Designing a minibinder against YbeY

The target is endoribonuclease YbeY from an unclassified Nitrospira.

Target sequence: MGPVTLMPVHVQSHVRRFTFDRARLERSAWAILAAVGEPTAELNILFVGDQRMRSLNRRYRGKDRTTDVLAFALREAPHSFSGILGDVVIAVPMAVRQAKEGQRSLDEELTVLLVHGMLHLCGYDHERSEKEARRMHRRERMILRSLSRLPNRVN

Starting binder sequence: DKKRRKKLKFKLEILDFFEFYLENIKKEIKENKDNPEIQKELRQMEKGIKQMIKQIKKEIKKLLQ

Structure prediction before any mutation:
Amino acid sequence: MGPVTLMPVHVQSHVRRFTFDRARLERSAWAILAAVGEPTAELNILFVGDQRMRSLNRRYRGKDRTTDVLAFALREAPHSFSGILGDVVIAVPMAVRQAKEGQRSLDEELTVLLVHGMLHLCGYDHERSEKEARRMHRRERMILRSLSRLPNRVN
Amino acid sequence: DKKRRKKLKFKLEILDFFEFYLENIKKEIKENKDNPEIQKELRQMEKGIKQMIKQIKKEIKKLLQ
Repeated sequence: MGPVTLMPVHVQSHVRRFTFDRARLERSAWAILAAVGEPTAELNILFVGDQRMRSLNRRYRGKDRTTDVLAFALREAPHSFSGILGDVVIAVPMAVRQAKEGQRSLDEELTVLLVHGMLHLCGYDHERSEKEARRMHRRERMILRSLSRLPNRVN
Repeated sequence: DKKRRKKLKFKLEILDFFEFYLENIKKEIKENKDNPEIQKELRQMEKGIKQMIKQIKKEIKKLLQ
């Protein structure tokens, strides 16, 4: 029901007791979309628990185990100008544990996973070649650095 | 009406956010003049951010008409 934004970012959570700053998450997603040259693309972000993630990973990747992030590219046509970029699915319990192990805030960890997932939606594939892997990792680091320099508030 | 004004305020806030982002990227471009690969990546980011700003300004203009 709310107003349509320039860059619709649809965020849903299937995780009980998980709260997040929707405005900050949306701004991060929009910043990433701009940085990768997709300023008008729509994006879905879904937060899930480990059981749901294990089910998705088994069904769509053939791996019967949980993981931290899955990316589902939804672009079928290369010239779809206003289409949805895809879905990024993040396992919140895994992100919480990884944030604790890395001594980072949950928000920082979610941003790392979001950047990684969104680059996969943009067609980056670290498995195609070592050159592509290095290019993807460089892109991740540059985007993460640029985001870390943005204000936490919209003032 | 109140709904239109709320949309305008929100878009102005997002515009300020992206203009700040653009200024940071421009500073990084200047700081990395000696690294052509980093320069290329930063200019691609700069281009995307400029496109975002242009779209936001276009939508603000529509709300003012």

All structures and binding outcomes here are computed predictions, not measurements.

1. Q: The starting design is our first reference. Its F10 lies against target W30, and its I14 against target R27 and W30. What do F10Y and I14N do together?

A: The variant is predicted to bind more weakly. Y10 keeps W30, reaches target A23 and hydrogen-bonds to target E26, while N14 hydrogen-bonds to R27 but leaves W30. The new bonds may not repay the lost nonpolar contact.

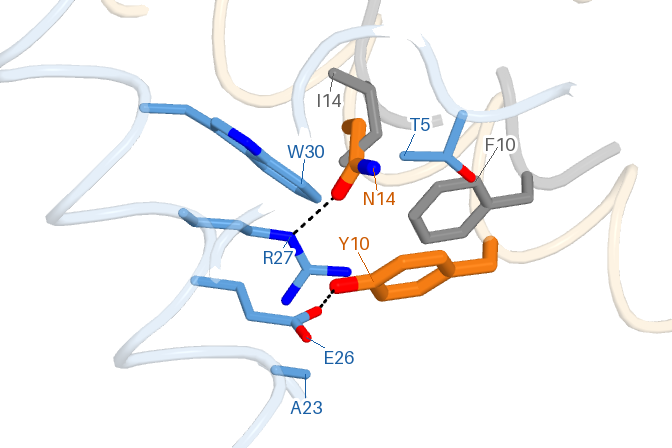
F10Y and I14N are shown near target E26, R27 and W30, with old side chains gray, new ones orange and target residues blue. Each close-up shows one of several predicted models, with close polar atoms joined by dashes; some don't hold up in repeat predictions, and the text doesn't count them.

2. Q: Binder M45 rests against target A35 and I143, and binder E59 against target L6. How do M45S and E59N fare?

A: They are predicted to be strongly deleterious. S45 hydrogen-bonds to target R139 and the A35 backbone but loses I143; N59 touches target V4 and L6. Serine is probably too small and polar to cover methionine's hydrophobic patch.

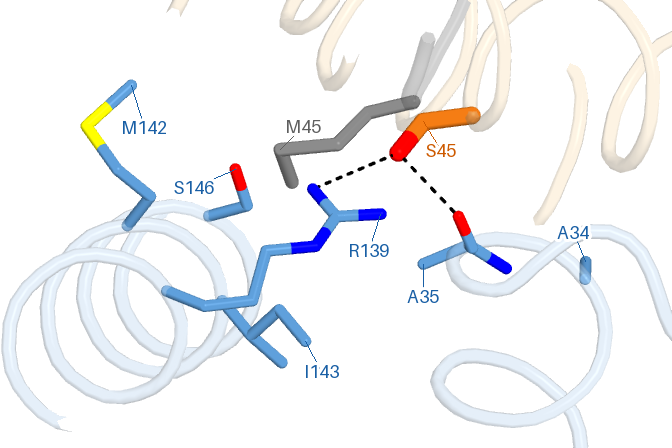
M45S appears with target A35, R139 and I143.

3. Q: Binder G48 grazes target A34 and P39, while binder M52 contacts both, plus target M7 and W30. What follows from G48S and M52N?

A: Much weaker binding is predicted. The binder shifts, S48 skims target G37, and N52 trades methionine's contacts for a hydrogen bond to the A34 backbone. Lost hydrophobic contact, crowding at binder position 48, or both could be responsible.

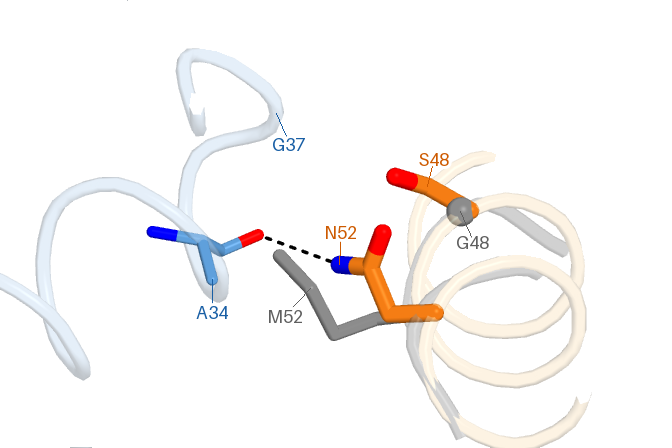
G48S and M52N appear near target A34 and G37, with the old binder overlaid on the new pose.

4. Q: Binder F20 lies against target L150 and P151, and binder G48 sits near target A34 and P39. What about F20M with G48A?

A: This pair is predicted to bind far more weakly. No reliable placement emerges, so new contacts cannot be read. Possibly even a methyl group crowds position 48, though losing the ring at 20 could also matter.

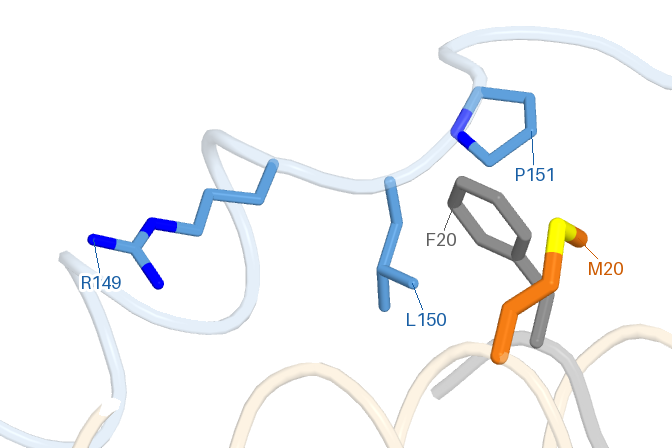
F20M is shown beside target R149, L150 and P151.

5. Q: Binder E28 forms a salt bridge with target R149, and binder Q44 brushes target A35 and R139. What would you expect of E28L and Q44A?

A: The mutations are predicted to be deleterious. L28 lies against target R145 and S146, and A44 remains peripheral. Leucine's contacts may not compensate for the lost charge pair on this polar surface.

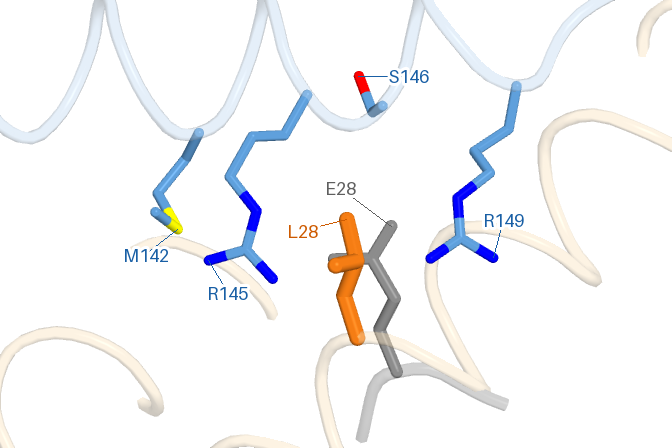
Target R145, S146 and R149 are drawn around E28L.

6. Q: Binder K11 skims target V4 and L6, and binder Q55 leans on L6. How do the aromatic replacements K11Y and Q55W compare?

A: They are predicted to bind more weakly than the reference. W55 meets V4, Y11 only grazes L6, and the binder moves, taking its I14 and F17 off target R27. The larger rings may fit only by disturbing contacts elsewhere.

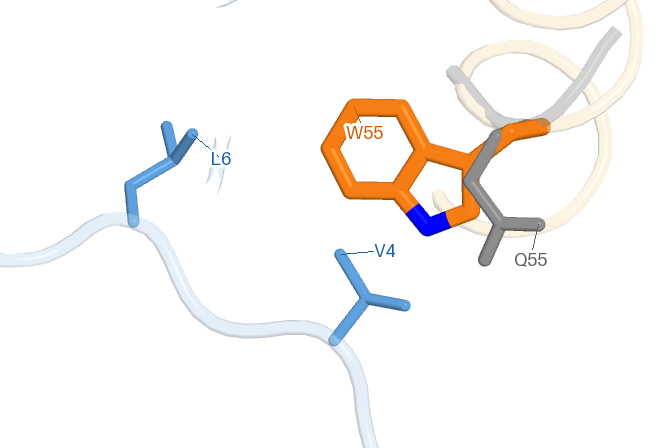
Q55W appears by target V4 and L6, with the old binder superposed on the new pose.

7. Q: Binder I38 lightly contacts target M142, as binder G48 does target A34 and P39. What happens with I38V and G48F?

A: The predicted effect is severely deleterious. The complex cannot be modelled with confidence. A plausible reading is that phenylalanine needs room that is unavailable where glycine faces the target.

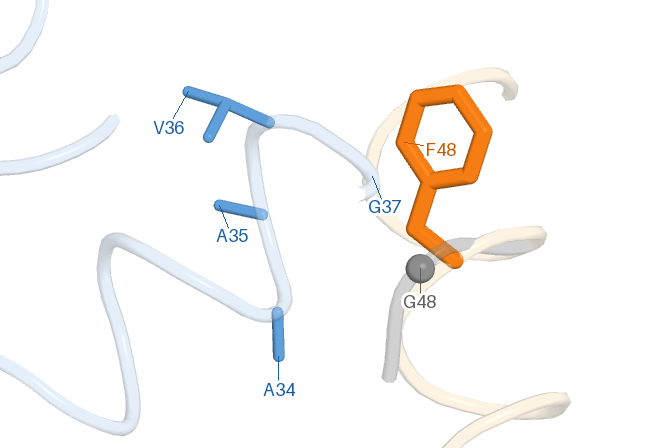
G48F is shown with target A34, A35, V36 and G37.

8. Q: Now pair I38V, at that light contact with target M142, with Q51F, whose glutamine lies against target P39. What results?

A: Binding is predicted to be much weaker. V38 still grazes M142, and F51 contacts both P39 and target T40. These contacts do not explain the decline.

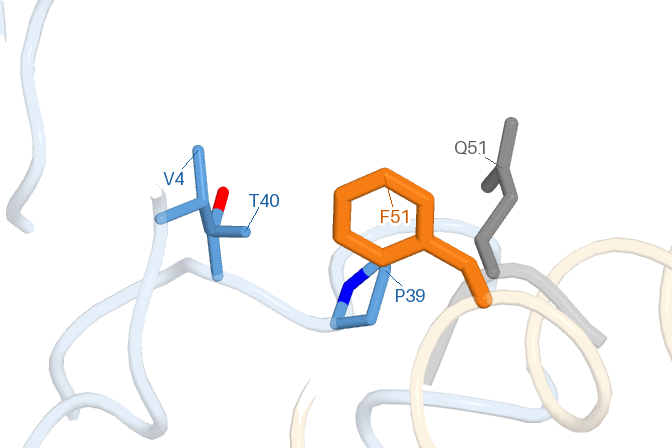
Q51F appears alongside target V4, P39 and T40.

9. Q: Binder Y21 contacts target A31 and L150 and hydrogen-bonds to target S146; binder I56 touches target L6. What do Y21L and I56G bring?

A: The design is predicted to bind far more weakly, and its placement is uncertain. Both mutations remove interface bulk, and glycine may also destabilize the binder's second helix.

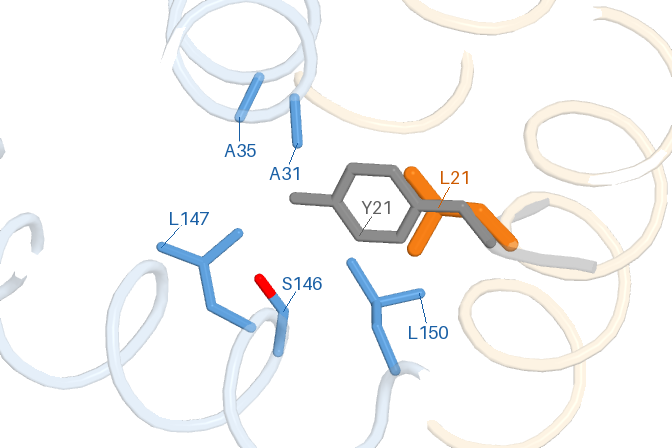
Y21L is overlaid on the earlier pose, near target A31, S146 and L150.

10. Q: Binder K11 just reaches target V4 and L6, while binder I14 lies on target R27 and W30. How does K11H combine with I14N?

A: The combination is predicted to bind more tightly and becomes the reference. H11 settles against L6, and N14 touches target M7 and hydrogen-bonds to R27. Since I14N also appeared in trial 1, its partner seems to matter: histidine may help here, or tyrosine may have hurt there.

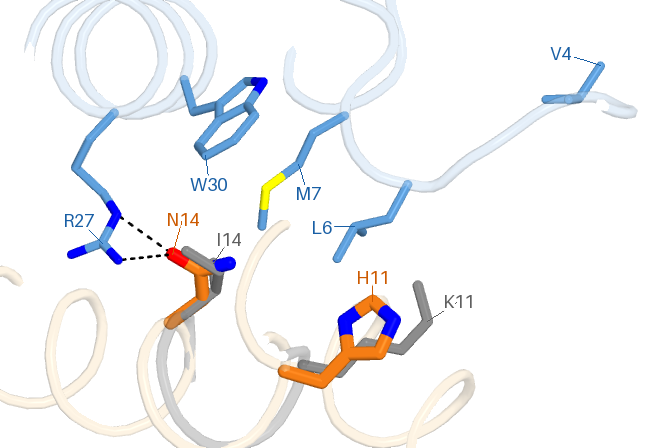
K11H and I14N are shown with target L6, M7, R27 and W30.

11. Q: Binder K9 brushes target N155, and binder I49 brushes target A34. What is the effect of K9T and I49D?

A: It is predicted to be strongly deleterious. Neither new residue holds a lasting target contact, and the binder repositions, separating its H11 from target L6 and its F17 from target R27 and L150. A charge at 49 is probably costly beside nonpolar surface.

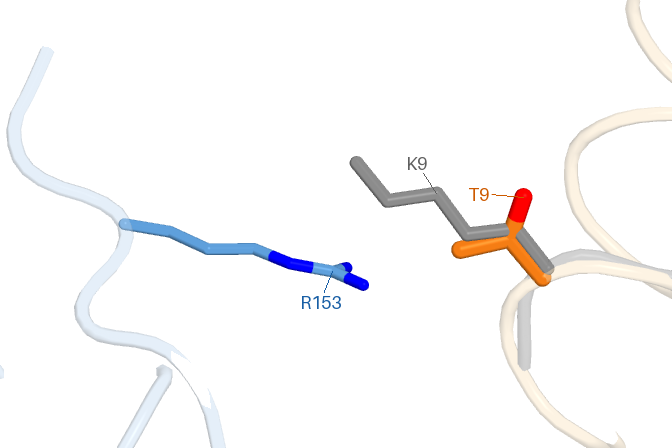
K9T appears with target R153, the old binder being overlaid on the new pose.

12. Q: Binder N14 touches target M7 and hydrogen-bonds to target R27; binder M52 sits among target L6, W30, A34 and P39. What of N14D with M52W?

A: Far weaker binding is predicted, with no dependable arrangement of the complex. Aspartate could in principle pair with R27, but its charge may be poorly accommodated, or tryptophan may overfill methionine's site.

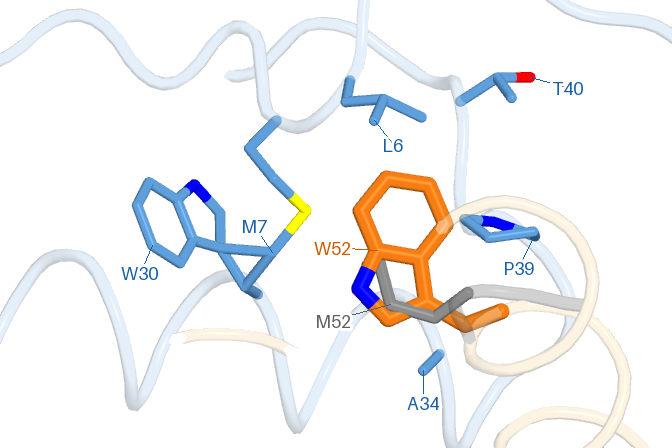
M52W is drawn among target L6, W30, A34 and P39.

13. Q: Binder H11 contacts target L6, and binder E13 contacts target N155. Where do H11F and E13Q leave the design?

A: They are predicted to be neutral, so the reference stays. F11 keeps the L6 contact, while Q13 only grazes N155. Either ring may serve against leucine, although opposing effects could be cancelling.

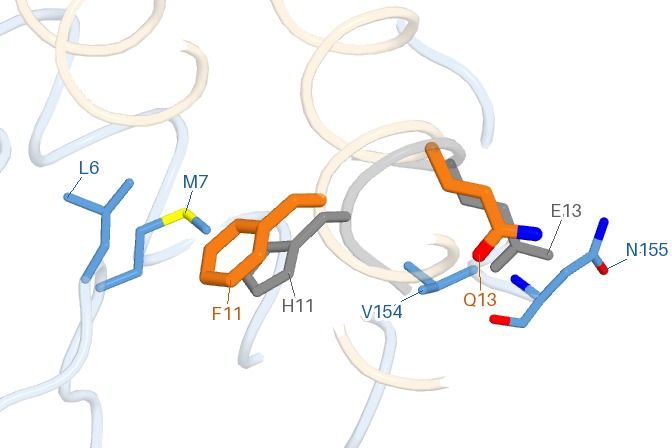
H11F and E13Q appear near target L6 and N155.

14. Q: Binder Y21 lies on target A31 and L150 and hydrogen-bonds to target S146, while binder E28 pairs with target R149. What do Y21F and E28Q do?

A: They are predicted to be beneficial, and both enter the reference. The binder shifts: F21 contacts target A31, A35, S146 and L147, while Q28 touches target R145 and hydrogen-bonds to S146 and the target M142 backbone. The two may cooperate, with phenylalanine suiting the nonpolar patch and glutamine taking over the bond to serine.

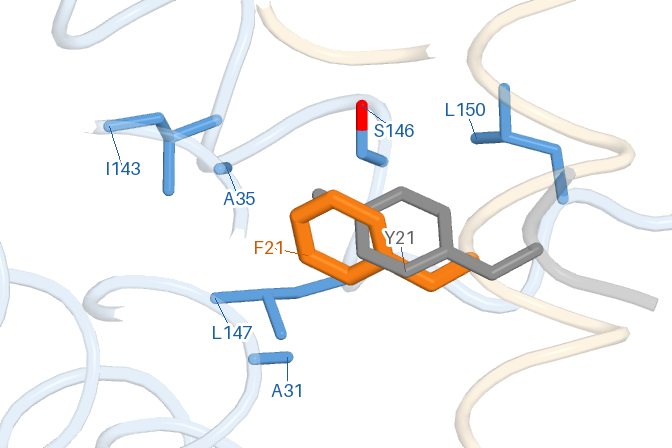
Y21F is shown with target A31, A35, S146 and L147.

15. Q: Binder F17 now spans target R24, R27, S28, A31 and L147, and binder Q44 skims target A35 and R139. How do F17D and Q44I fare?

A: The variant is predicted to bind more weakly. D17 forms salt bridges with target R27 and R149, but binder N14 loses its bond to R27, and I44 merely grazes A35. Charge pairs apparently cannot replace the ring's broad coverage.

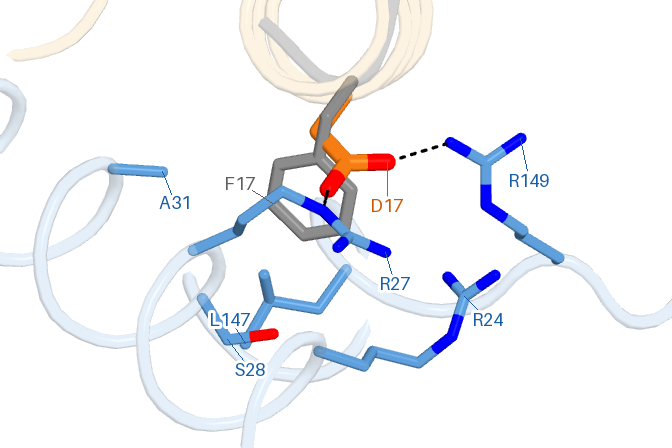
F17D appears among target R24, R27, A31 and R149.

16. Q: Binder I25 has a glancing contact with target S146, as does binder Q55 with target T5. What comes of I25T and Q55L?

A: The pair is predicted to be deleterious. T25 hydrogen-bonds to S146 and L55 meets target L6, but salt bridges from binder E13 to target R27 and binder E41 to target R139 disappear. Those losses may outweigh the local gains.

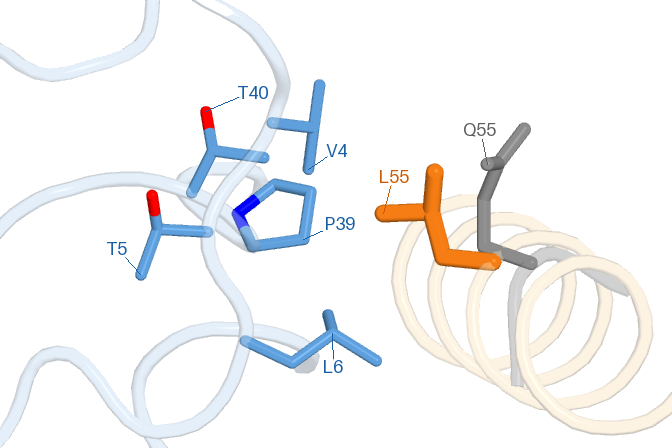
Q55L is drawn beside target T5, L6 and P39.

17. Q: Binder D16 has no persistent target contact, whereas binder F18 rests on target W30 and A31. What about D16E with F18N?

A: Weaker binding is predicted. E16 remains unengaged, N18 leaves W30 and scarcely reaches A31, and binder N14 loses its bond to target R27. The missing aromatic contact is the likelier cause.

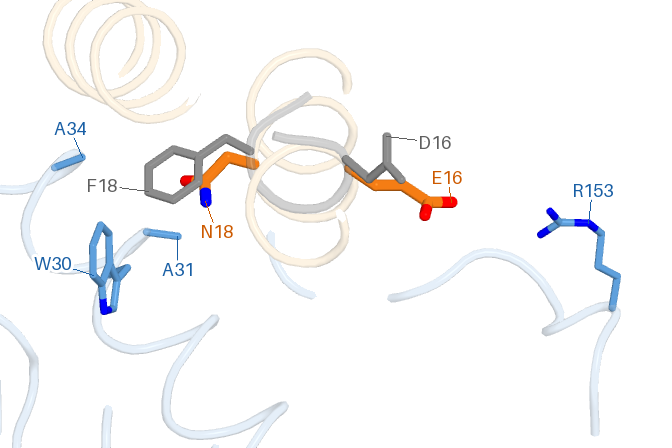
D16E and F18N are shown with target W30, A31 and R153.

18. Q: Binder F21 covers target A31, A35, S146 and L147, and binder M52 covers target W30, A34 and P39. What happens with F21W and M52G?

A: The design is predicted to bind much more weakly, and no trustworthy complex emerges. Tryptophan may be too large for its site, while glycine removes a hydrophobic side chain and may loosen the helix.

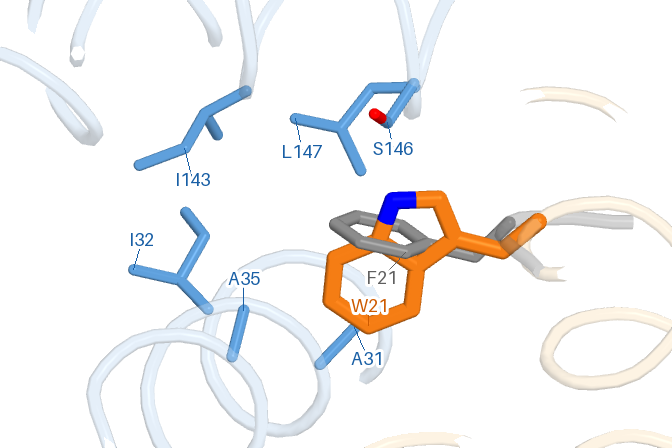
F21W is superposed on the earlier pose, near target A31, A35, S146 and L147.

The best design comes from trial 14 and carries K11H, I14N, Y21F and E28Q. It is predicted to bind far more tightly than the start, with a confidently modelled interface.

Final binder sequence: DKKRRKKLKFHLENLDFFEFFLENIKKQIKENKDNPEIQKELRQMEKGIKQMIKQIKKEIKKLLQ

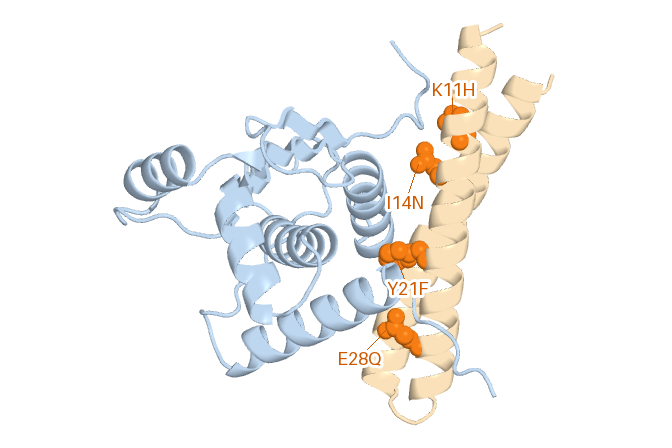
The final complex shows the target in pale blue and the binder in pale orange, with mutated side chains as orange spheres.

What does this target want from a binder? The predictions favor a hydrophobic center: binder F17, F18 and F21 around target A31, binder M45 against target A35, M142 and I143, binder I49 against target A31 and A35, and binder M52 against target W30, A34 and P39. Around it they favor polar partners, with binder N14 and Q28 hydrogen-bonding to target R27 and S146 respectively, and binder E13, E31, E37 and E41 pairing with target arginines. Histidine is retained at binder position 11, although its contact with target L6 is absent from the final model.

Because mutations came in pairs, individual effects remain inferences. Still, the predictions favor keeping binder G48 and avoiding small or polar replacements in the hydrophobic center, tryptophan at binder positions 21 and 52, and hydrogen bonds or salt bridges gained at the cost of broad nonpolar contact.